A surface that mixes greasy side chains with charged ones poses a chemical problem: a binder has to cover the first kind without stripping water from the second and leaving them unpaired. Such a surface, formed from helices, loops and a strand, was the site for a nanobody (VHH) against a Microbacterium response regulator transcription factor, possibly just one domain of it.

Target sequence: MGASSPMIAVVIDDDAAERSSVIEVLARAGLAVHSVSPATAVESVRRYSPVVTVLSIDIPDIPDTDGFEIARRIRAESATYLVVLSTRSAQSDVILGYQSGADCYMTKPLRPLELRARVEAMLRRARRS

Starting nanobody: QVQLQESGGGLVQPGGSLRLSCAASGRTSSIFAMSWFRQAPGKEREFVATASWDGGETFYADSVQGRFTVSRDNAKNTVYLQMNSLKPEDTAVYYCAIRGFNPRGIPSRYWGQGTQVTVSS

The two are predicted to dock like this:
Amino acid sequence: MGASSPMIAVVIDDDAAERSSVIEVLARAGLAVHSVSPATAVESVRRYSPVVTVLSIDIPDIPDTDGFEIARRIRAESATYLVVLSTRSAQSDVILGYQSGADCYMTKPLRPLELRARVEAMLRRARRS
Amino acid sequence: QVQLQESGGGLVQPGGSLRLSCAASGRTSSIFAMSWFRQAPGKEREFVATASWDGGETFYADSVQGRFTVSRDNAKNTVYLQMNSLKPEDTAVYYCAIRGFNPRGIPSRYWGQGTQVTVSS
């Protein structure tokens, strides 16, 4: 009688248009998507145990918190596949993203087909298990 | 369950080379990320390198860029860290870390037990 529970994705992205594009990619891949604020990001990742988390680190006007810190906090509590989105394309920023726990660093503007390909590869691994 | 076996550490003189291995066994089809970390005495564990499982992309800490190379052998489920031009500051216990999915599809993290690398004259 029961259906299998869908795998979960969490999205943290304050840009409404970009967030909608990310949600669409993830939903089309069959994930149950939870879009959350930067303030609740770490708690939400802990609660939902997502297979994929997409975090935009371009967080406007949040004092005492930057996007790389949020990534570090997520990684400290979760093994989620972490995709970081950023306008920052300098090699030092990319390296910092991976050092902060990212599995994938994608510079903006979002490339939906690239995100889809990476997410679907990860889902094949999760489902194969 | 994923089990990890690290090997390849040892004592080497400055300028020398070592190749570390991290062999994964068990539910290896679920692995999506593998990284190398190191911890020197009295210091916090630090990132060294990562390899994406899906595309062969690799990224390195600034301190090892150009000297260390990550590669993998998918048939053996093994990741390698080739360390060239070793310096005394590379002395540390090196750990591989794997992330994969448990049977319920939840991401899980596994650490190796570490292998010692010592660079001294």
């Amino acid at each position: 009688m029961g259906a299998s529970s869908p795998m979960i994705a969490v999205v943290i992205d304050d840009d409404a248009a970009e967030r909608s594009s990310v949600i669409e990619v993830l939903a089309r891949a069959g994930l149950a998507v939870h879009s959350v604020s930067p303030a609740t990001a770490v708690e939400s990742v802990r609660r939902y145990s997502p297979v994929v988390t997409v975090l935009s680190i371009d967080i406007p006007d949040i004092p005492d918190t930057d996007g790389f810190e949020i990534a570090r906090r997520i990684r400290a509590e979760s093994a989620t596949y972490l995709v970081v989105l950023s306008t920052r394309s300098a090699q030092s920023d990319v390296i910092l993203g991976y050092q902060s726990g990212a599995d994938c660093y994608m510079t903006k503007p979002l490339r939906p087909l690239e995100l889809r390909a990476r997410v679907e590869a990860m889902l094949r691994r999760a489902r194969r298990s | 369950q994923v089990q990890l076996q690290e090997s390849g550490g040892g004592l080497v003189q400055p300028g020398g080379s070592l190749r570390l291995s991290c062999a994964a066994s068990g539910r290896t089809s679920s692995i999506f990320a593998m990284s190398w970390f190191r911890q020197a005495p009295g210091k916090e564990r630090e990132f060294v390198a990562t390899a994406s499982w899906d595309g062969g992309e690799t990224f390195y800490a600034d301190s090892v860029q150009g000297r260390f190379t990550v590669s993998r052998d998918n048939a053996k489920n093994t990741v390698y860290l080739q360390m060239n031009s070793l310096k005394p500051e590379d002395t540390a216990v090196y750990y591989c870390a794997i992330r994969g999915f448990n049977p319920r599809g939840i991401p899980s993290r596994y650490w190796g037990q570490g292998t010692q690398v010592t660079v001294s004259s």

All structures and effects on binding were computed from predicted interfaces, and none was measured. Numbering is sequential along each chain, with no antibody scheme applied. At each step a script made substitutions in the template, meaning the best nanobody so far.

## Step 1: CDR3

Ser108→Gln replaced a residue that only grazed target Ala79. For this binder, the substitution was predicted to be about binding-neutral, and the template stayed.

Glutamine grazed Ala79 too, suggesting that the longer polar side chain found little more to do at the rim.

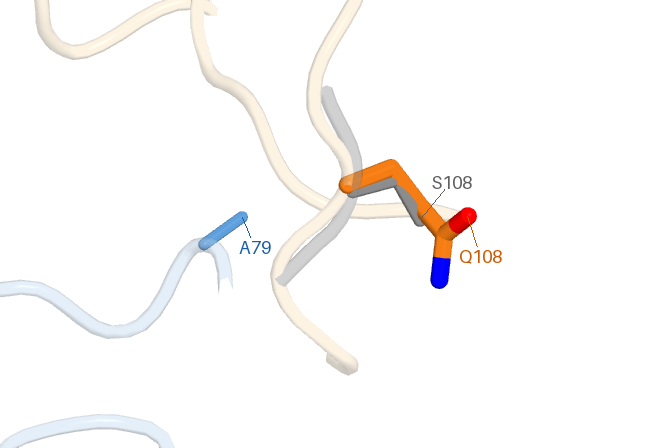
Ser108→Gln beside target Ala79, with the old side chain gray, the new one orange and target residues blue. Dashes in these pictures mark polar contacts in a single prediction; a bond that most other predictions lack is treated as absent in the text.

## Step 2: CDR1

The binder was altered by Ser29→Asp + Phe32→Tyr. Ser29 had brushed target Arg125 and Arg128, while Phe32 had rested on target Tyr81. The predicted grip was greatly loosened, and the pair was dropped.

No reliable pose emerged, so contacts could not show whether the added charge or the added hydroxyl was at fault.

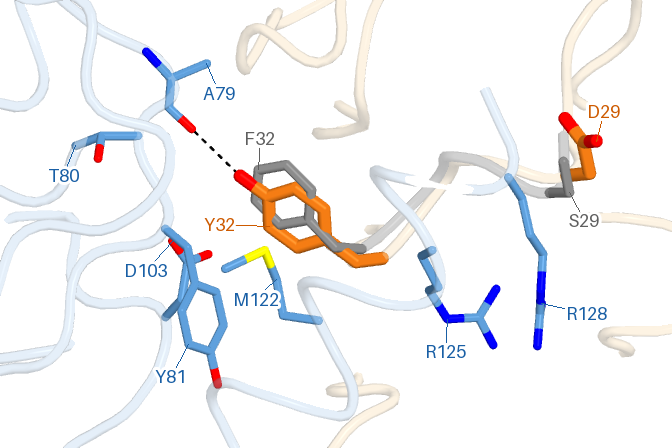
Ser29→Asp + Phe32→Tyr, with target residues including Tyr81, Arg125 and Arg128.

## Step 3: CDR1 and CDR2

Ala33→Leu + Thr50→Ile enlarged two small residues. Ala33 had just reached target Asp103, and Thr50 had no stable contact. With both substitutions made, predicted binding was better, and this design became the template.

The pose shifted, and both new side chains lay against target Tyr98. Binder Phe47 gained target Ile95, although binder Trp53 lost target Arg125. Branched hydrocarbons probably suited the tyrosine ring by covering its nonpolar face, but their separate contributions were unknown.

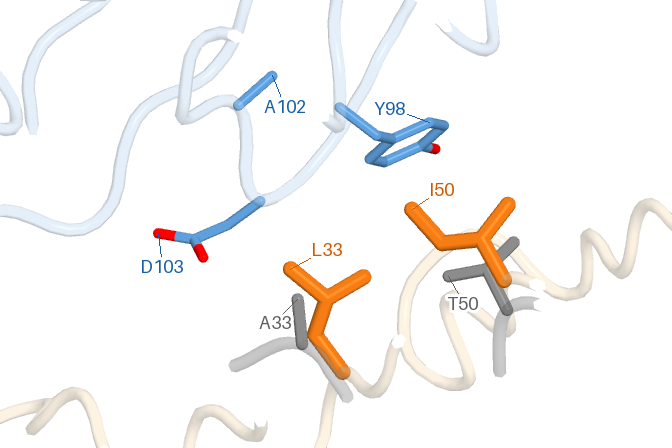
Ala33→Leu + Thr50→Ile near target Tyr98, Ala102 and Asp103, with the old binder laid onto the new pose.

## Step 4: all three CDRs

This step combined Leu33→Phe + Ser52→Thr + Phe101→Trp + Arg104→Lys. Leu33 and Ser52 had touched target Tyr98, and Ser52 had also hydrogen-bonded to the backbone of target Asp103. Phe101 had sat against target Met122, Arg125 and Ala126, while Arg104 had skimmed target Ala126 and Ser129. Predicted binding moved sharply downward, so the template was retained.

The complex could not be modelled with confidence. Three interface residues had grown at once, making crowding plausible, but no single substitution could be blamed.

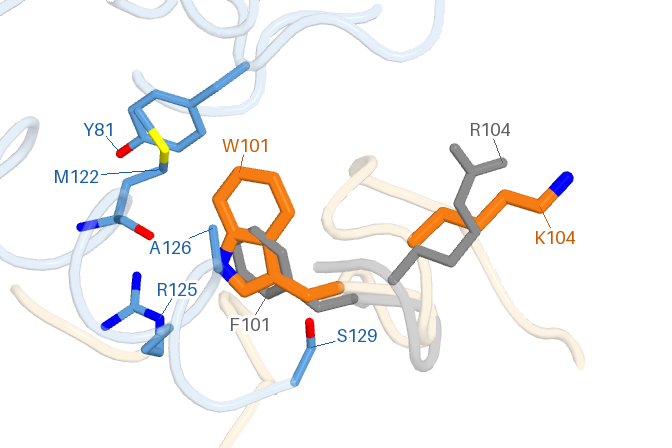
Phe101→Trp and Arg104→Lys, with target Tyr81, Met122, Arg125, Ala126 and Ser129.

## Step 5: CDR3

Phe101→Trp + Pro103→Ser changed the ring lying on target Met122, Arg125 and Ala126, along with a proline at the edge of target Ser129. Introducing them gave looser predicted binding, and they were not kept.

Tryptophan reached only the same three residues, and serine still hardly met Ser129. Elsewhere, binder Ser52 lost target Tyr98 and binder Asp54 lost a hydrogen bond to target Tyr81. In this template, the larger ring may have disturbed the fit without finding new surface.

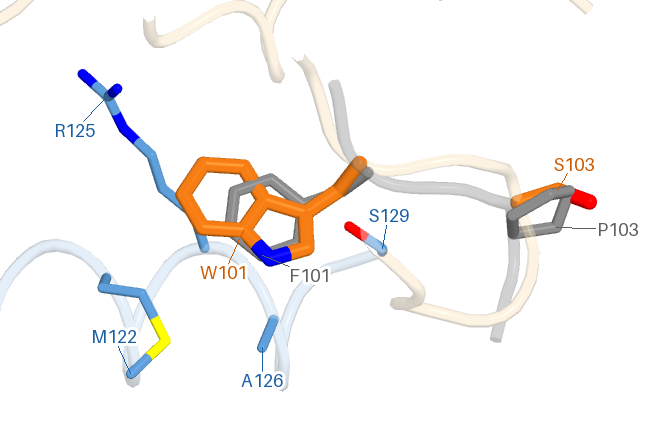
Phe101→Trp + Pro103→Ser, with target Met122, Arg125, Ala126 and Ser129.

## Step 6: all three CDRs

The substitutions were Met34→Val + Ser52→Asp + Asn102→Lys + Pro103→Ser. Met34 had no lasting contact, Ser52 had met target Tyr98 and the Asp103 backbone, and Asn102 and Pro103 had grazed target Ser129. The set amounted to an upgrade in predicted binding, and all four entered the template.

Binder Ser103 made a backbone hydrogen bond to target Ser129, while the other three held no steady contact. In CDR1, the backbones of Ser29 and Ile31 bonded to target Arg125 and Phe32 gained target Met122, although Leu33 left target Tyr98. The benefit may have come indirectly, through resettled loops, and could not be assigned to one substitution.

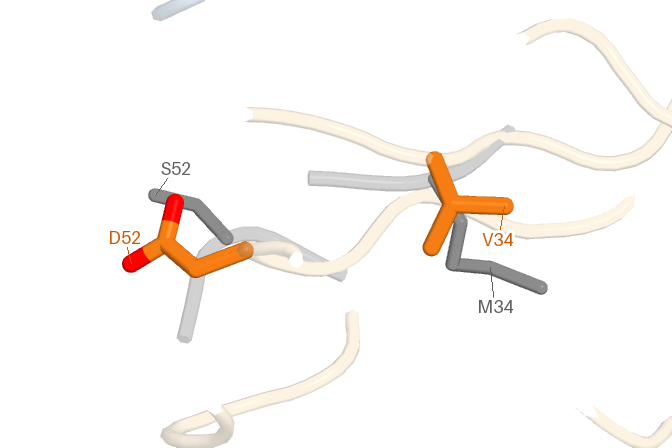
Ser52→Asp and Met34→Val, with the old binder laid onto the new pose and no target residue near enough to draw.

## Step 7: CDR1 and CDR2

Ser30→Gly + Leu33→Ala + Val34→Leu + Ile50→Thr included a reversal of step 3. Ser30 had touched target Ser129, Leu33 target Asp103, and Ile50 both Tyr98 and Asp103, while Val34 had no regular partner. For this binder, the set was predicted to hinder binding severely, and it was discarded.

Gly30 only brushed target Arg125, and Leu34 found no partner. Ala33 scarcely reached Asp103, Thr50 kept only Tyr98, and binder Phe59 lost target Gln91 and Ile95. Reduced bulk at 33 and 50 was a likely cause, consistent with step 3, though it was not isolated.

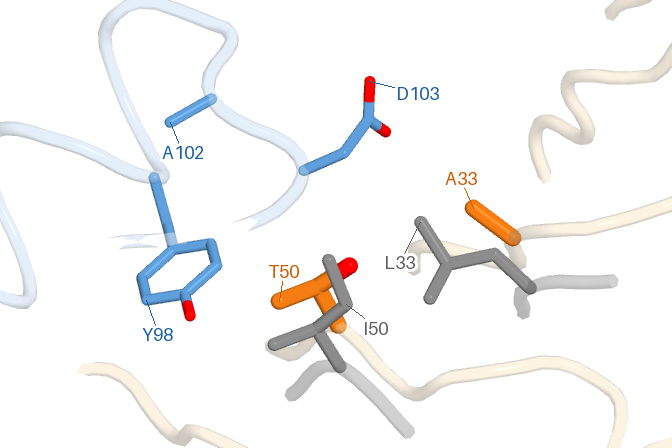
Leu33→Ala and Ile50→Thr, with target Tyr98, Ala102 and Asp103.

## Step 8: CDR3

The loop was altered by Arg99→Gly + Arg104→Ser + Ile106→Thr + Pro107→Leu. Arg99 had formed a salt bridge with target Asp103 and bonded to the Ala79 backbone, while lying near the like charge of target Arg75. Arg104 had made a backbone hydrogen bond to target Ser129, Ile106 had no stable contact, and Pro107 had rested on target Val51 and Ala79. The modelled grip stayed much as it was, and so did the template.

Gly99, Ser104 and Thr106 made no steady contacts, but Leu107 spread over target Val51, Ala79, Thr80, Tyr81 and Met122. Wider packing and relief from repulsion may have offset the lost polar bonds.

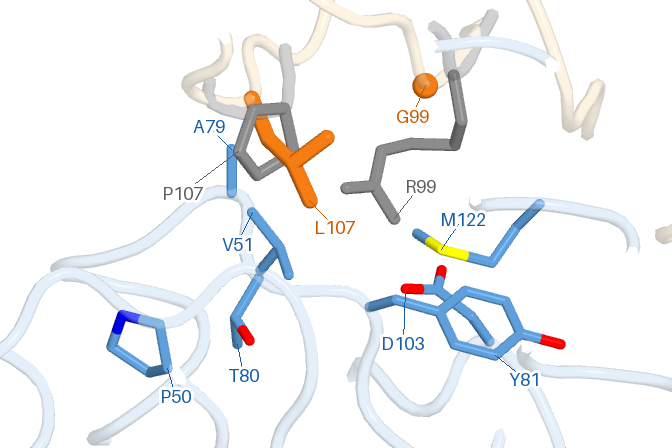
Arg99→Gly and Pro107→Leu, with target residues including Val51, Ala79, Tyr81, Asp103 and Met122.

## Step 9: CDR1

Leu33→His replaced the side chain lying against target Asp103. With this substitution alone, binding was expected to be far poorer, and leucine stayed.

Histidine kept the contact and added a hydrogen bond to Asp103, but binder Ile50 lost that residue and binder Phe32 lost target Met122. A flat, polar ring apparently fitted among its neighbours less well than leucine, and the extra bond did not compensate.

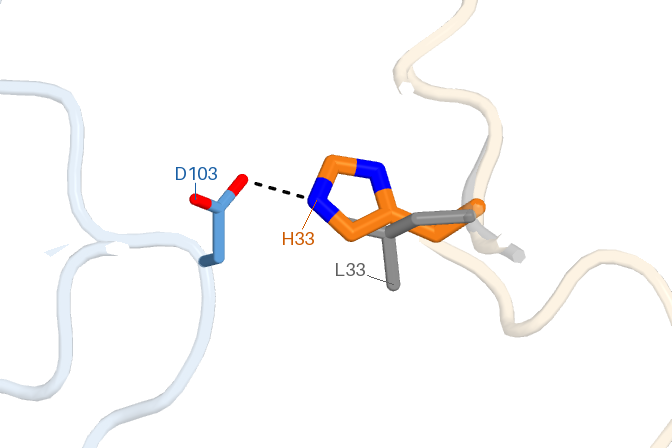
Leu33→His beside target Asp103.

## Step 10: CDR3

Arg99→Tyr + Arg109→Gln removed two positive charges near target Arg75. Arg109 had leaned on that residue, and Arg99 had bonded to target Asp103 and the Ala79 backbone. The direction of predicted binding was downward, and the pair was rejected.

Tyr99 hydrogen-bonded to the backbones of target Val51, Ala79 and Tyr81, while Gln109 only skimmed Arg75 and Ala79. The lost salt bridge may have mattered, but step 8 had tolerated that loss, so the contacts did not fully explain the result.

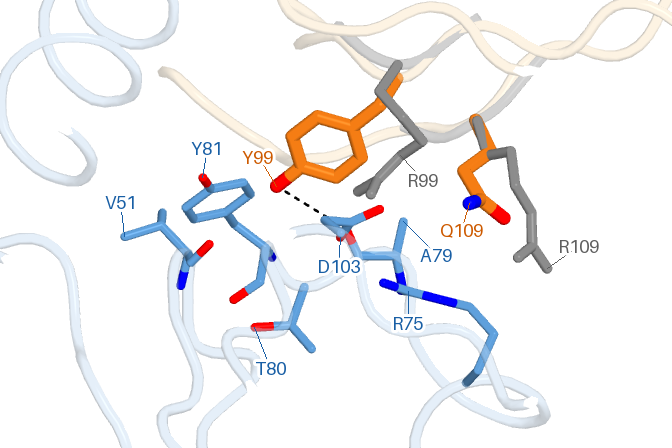
Arg99→Tyr + Arg109→Gln, with target residues including Val51, Arg75, Ala79, Tyr81 and Asp103.

## Step 11: CDR3

Phe101→Trp was tried alone, in a template where phenylalanine touched target Val51, Met122, Arg125 and Ala126. Introducing it gave tighter predicted binding, and it was carried forward.

Tryptophan kept those partners, added target Met7 and Leu123, and hydrogen-bonded to the Met122 backbone. Binder Arg109 also gained a salt bridge with target Asp103. The indole probably filled the nonpolar patch more fully while offering an NH that phenylalanine lacks. It had found no such extra contacts in step 5, which also had serine at 103, so its value seemingly depended on the other substitutions from step 6.

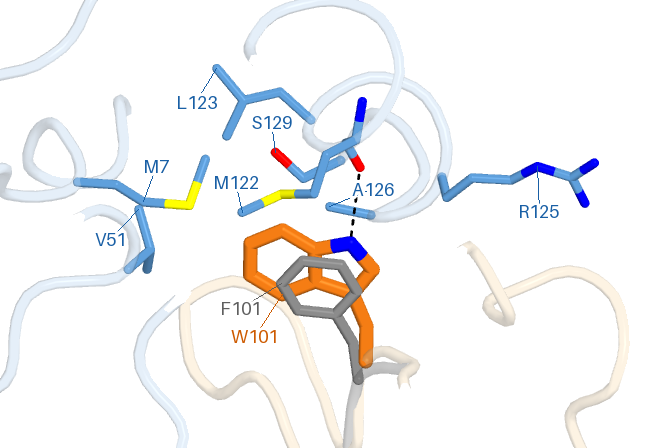
Phe101→Trp, with target residues including Met7, Val51, Met122, Leu123, Arg125 and Ala126.

## Step 12: all three CDRs

This step made Phe32→Leu + Asp52→Gly + Phe59→Tyr + Arg109→Ile. Phe32 had covered target Tyr81, Met122 and Arg125, and Phe59 target Gln91, Val94, Ile95 and Tyr98. In the current template, Asp52 had a salt bridge with target Arg118, and Arg109 one with target Asp103. The set was a large downgrade in computed binding and was set aside.

Both salt bridges vanished, with Ile109 lying on target Arg75 and Ala79 instead. Leu32 lost Tyr81, and Tyr59 kept only Tyr98. Any of these losses could have contributed.

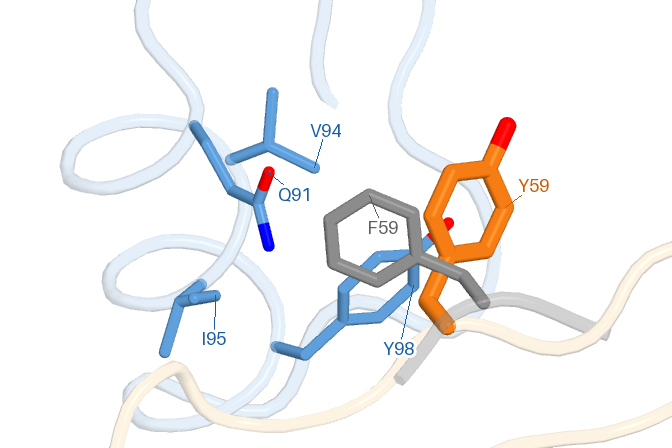
Phe59→Tyr, with target Gln91, Val94, Ile95 and Tyr98.

## Step 13: CDR2

Ile50→Met + Asp52→Tyr replaced the residue touching target Tyr98 and Asp103 and the one paired with target Arg118. For this binder, the pair was predicted to hinder binding greatly, and the template stood.

There was no trustworthy pose to inspect. Tyrosine could not supply aspartate's charge and may have been too bulky, but methionine's part remained unknown.

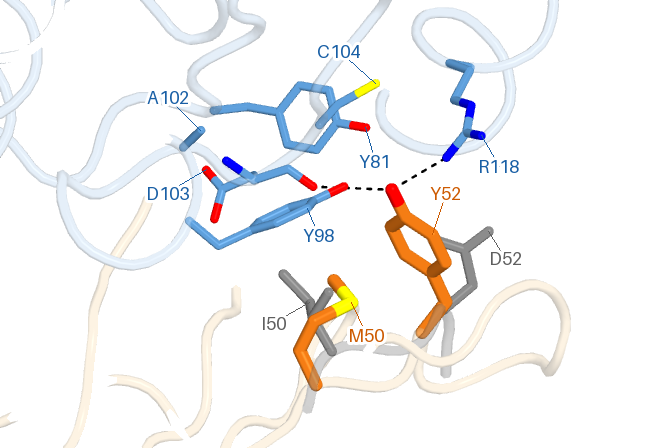
Ile50→Met + Asp52→Tyr, with target residues including Tyr98, Asp103 and Arg118.

## Step 14: CDR2

The binder was altered only by Asp52→Gln, at the partner of target Arg118. Its predicted grip was much loosened, so aspartate was kept.

Glutamine bonded to the backbone of target Asp103 instead. Binder Phe32 lost target Met122, and in the framework Arg45 lost target Gln99 and Phe47 lost target Tyr98. The lost charge, the added length or both probably unsettled the wider interface.

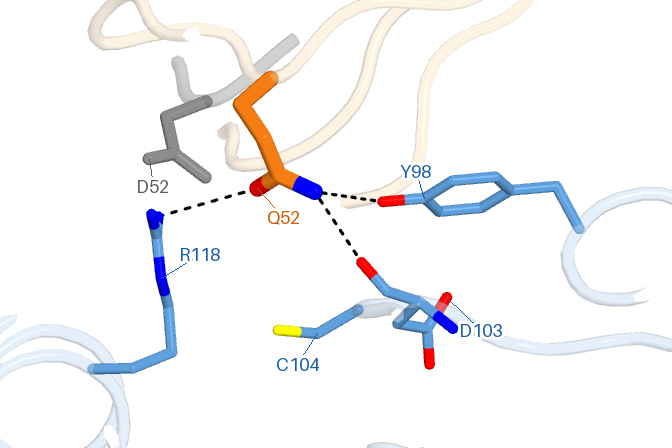
Asp52→Gln, with target Tyr98, Asp103, Cys104 and Arg118.

## Step 15: CDR1 and CDR3

Leu33→Tyr + Arg109→Lys changed two neighbours of target Asp103, one resting against it and the other salt-bridged to it. With these made, binding was expected to be much poorer, and neither was adopted.

The pose was too uncertain to read. Every ring tried at position 33 had appeared in a much weaker prediction, hinting at a shape constraint, though lysine could not be cleared.

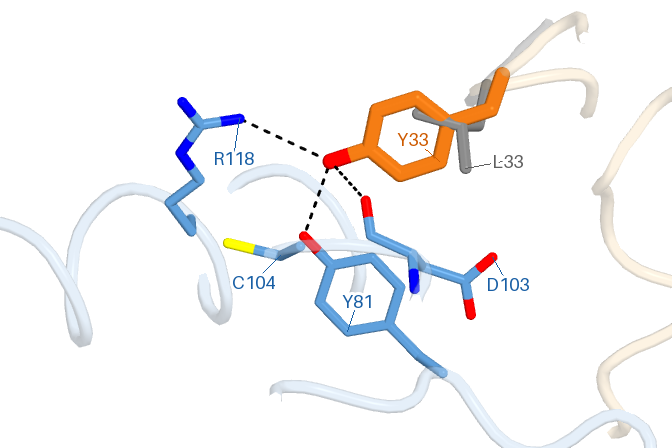
Leu33→Tyr, with target Tyr81, Asp103, Cys104 and Arg118.

## Step 16: CDR2 and CDR3

Asp52→Glu + Ser108→Phe lengthened the acid paired with target Arg118 and enlarged a residue grazing target Ala79. Predicted binding went steeply downward, leaving the template unchanged.

Glu52 kept the salt bridge and Phe108 found no steady partner. The pose shifted, and binder Arg45 and Phe47 lost their backbone hydrogen bonds to target Gln99. The resemblance to step 14 suggested that length mattered at 52 even with the charge preserved, although Phe108 may have shared the blame.

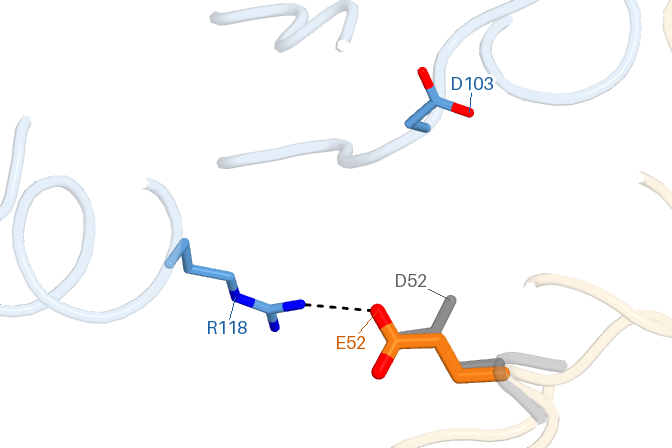
Asp52→Glu near target Asp103 and Arg118, with the old binder laid onto the new pose.

## The design and the site

The best design came from step 11 and carried Ala33→Leu + Met34→Val + Thr50→Ile + Ser52→Asp + Phe101→Trp + Asn102→Lys + Pro103→Ser. Its interface was modelled with confidence, and its predicted binding was far better than that of the starting nanobody.

Final nanobody: QVQLQESGGGLVQPGGSLRLSCAASGRTSSIFLVSWFRQAPGKEREFVAIADWDGGETFYADSVQGRFTVSRDNAKNTVYLQMNSLKPEDTAVYYCAIRGWKSRGIPSRYWGQGTQVTVSS

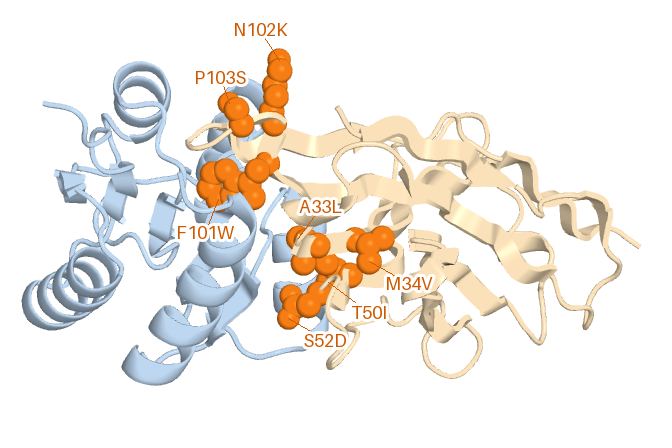
The whole final complex, with the target pale blue, the binder pale orange and side chains that differ from the start as orange spheres.

The predictions favored nonpolar cover in two areas. One was the patch around target Met7, Val51, Met122 and Leu123, filled by tryptophan at binder position 101 once the surrounding loops suited it, with binder Phe32 nearby on target Tyr81 and Met122. The other was the helix bearing target Val94, Ile95 and Tyr98, covered by binder Phe47, Ile50 and Phe59. Branched aliphatic side chains were preferred at binder positions 33 and 50, beside target Asp103.

Among the charges, the predictions favored a short acid at binder position 52, facing target Arg118. Binder Asp54 paired with target Arg125, and binder Arg99 and Arg109 with target Asp103, though Arg99 could be given up in one combination. The changes to avoid were rings at 33, longer or uncharged replacements for Asp52 and, on evidence from combined substitutions only, shrinking 33 and 50. A new hydrogen bond was generally a poor trade when the surrounding packing was lost.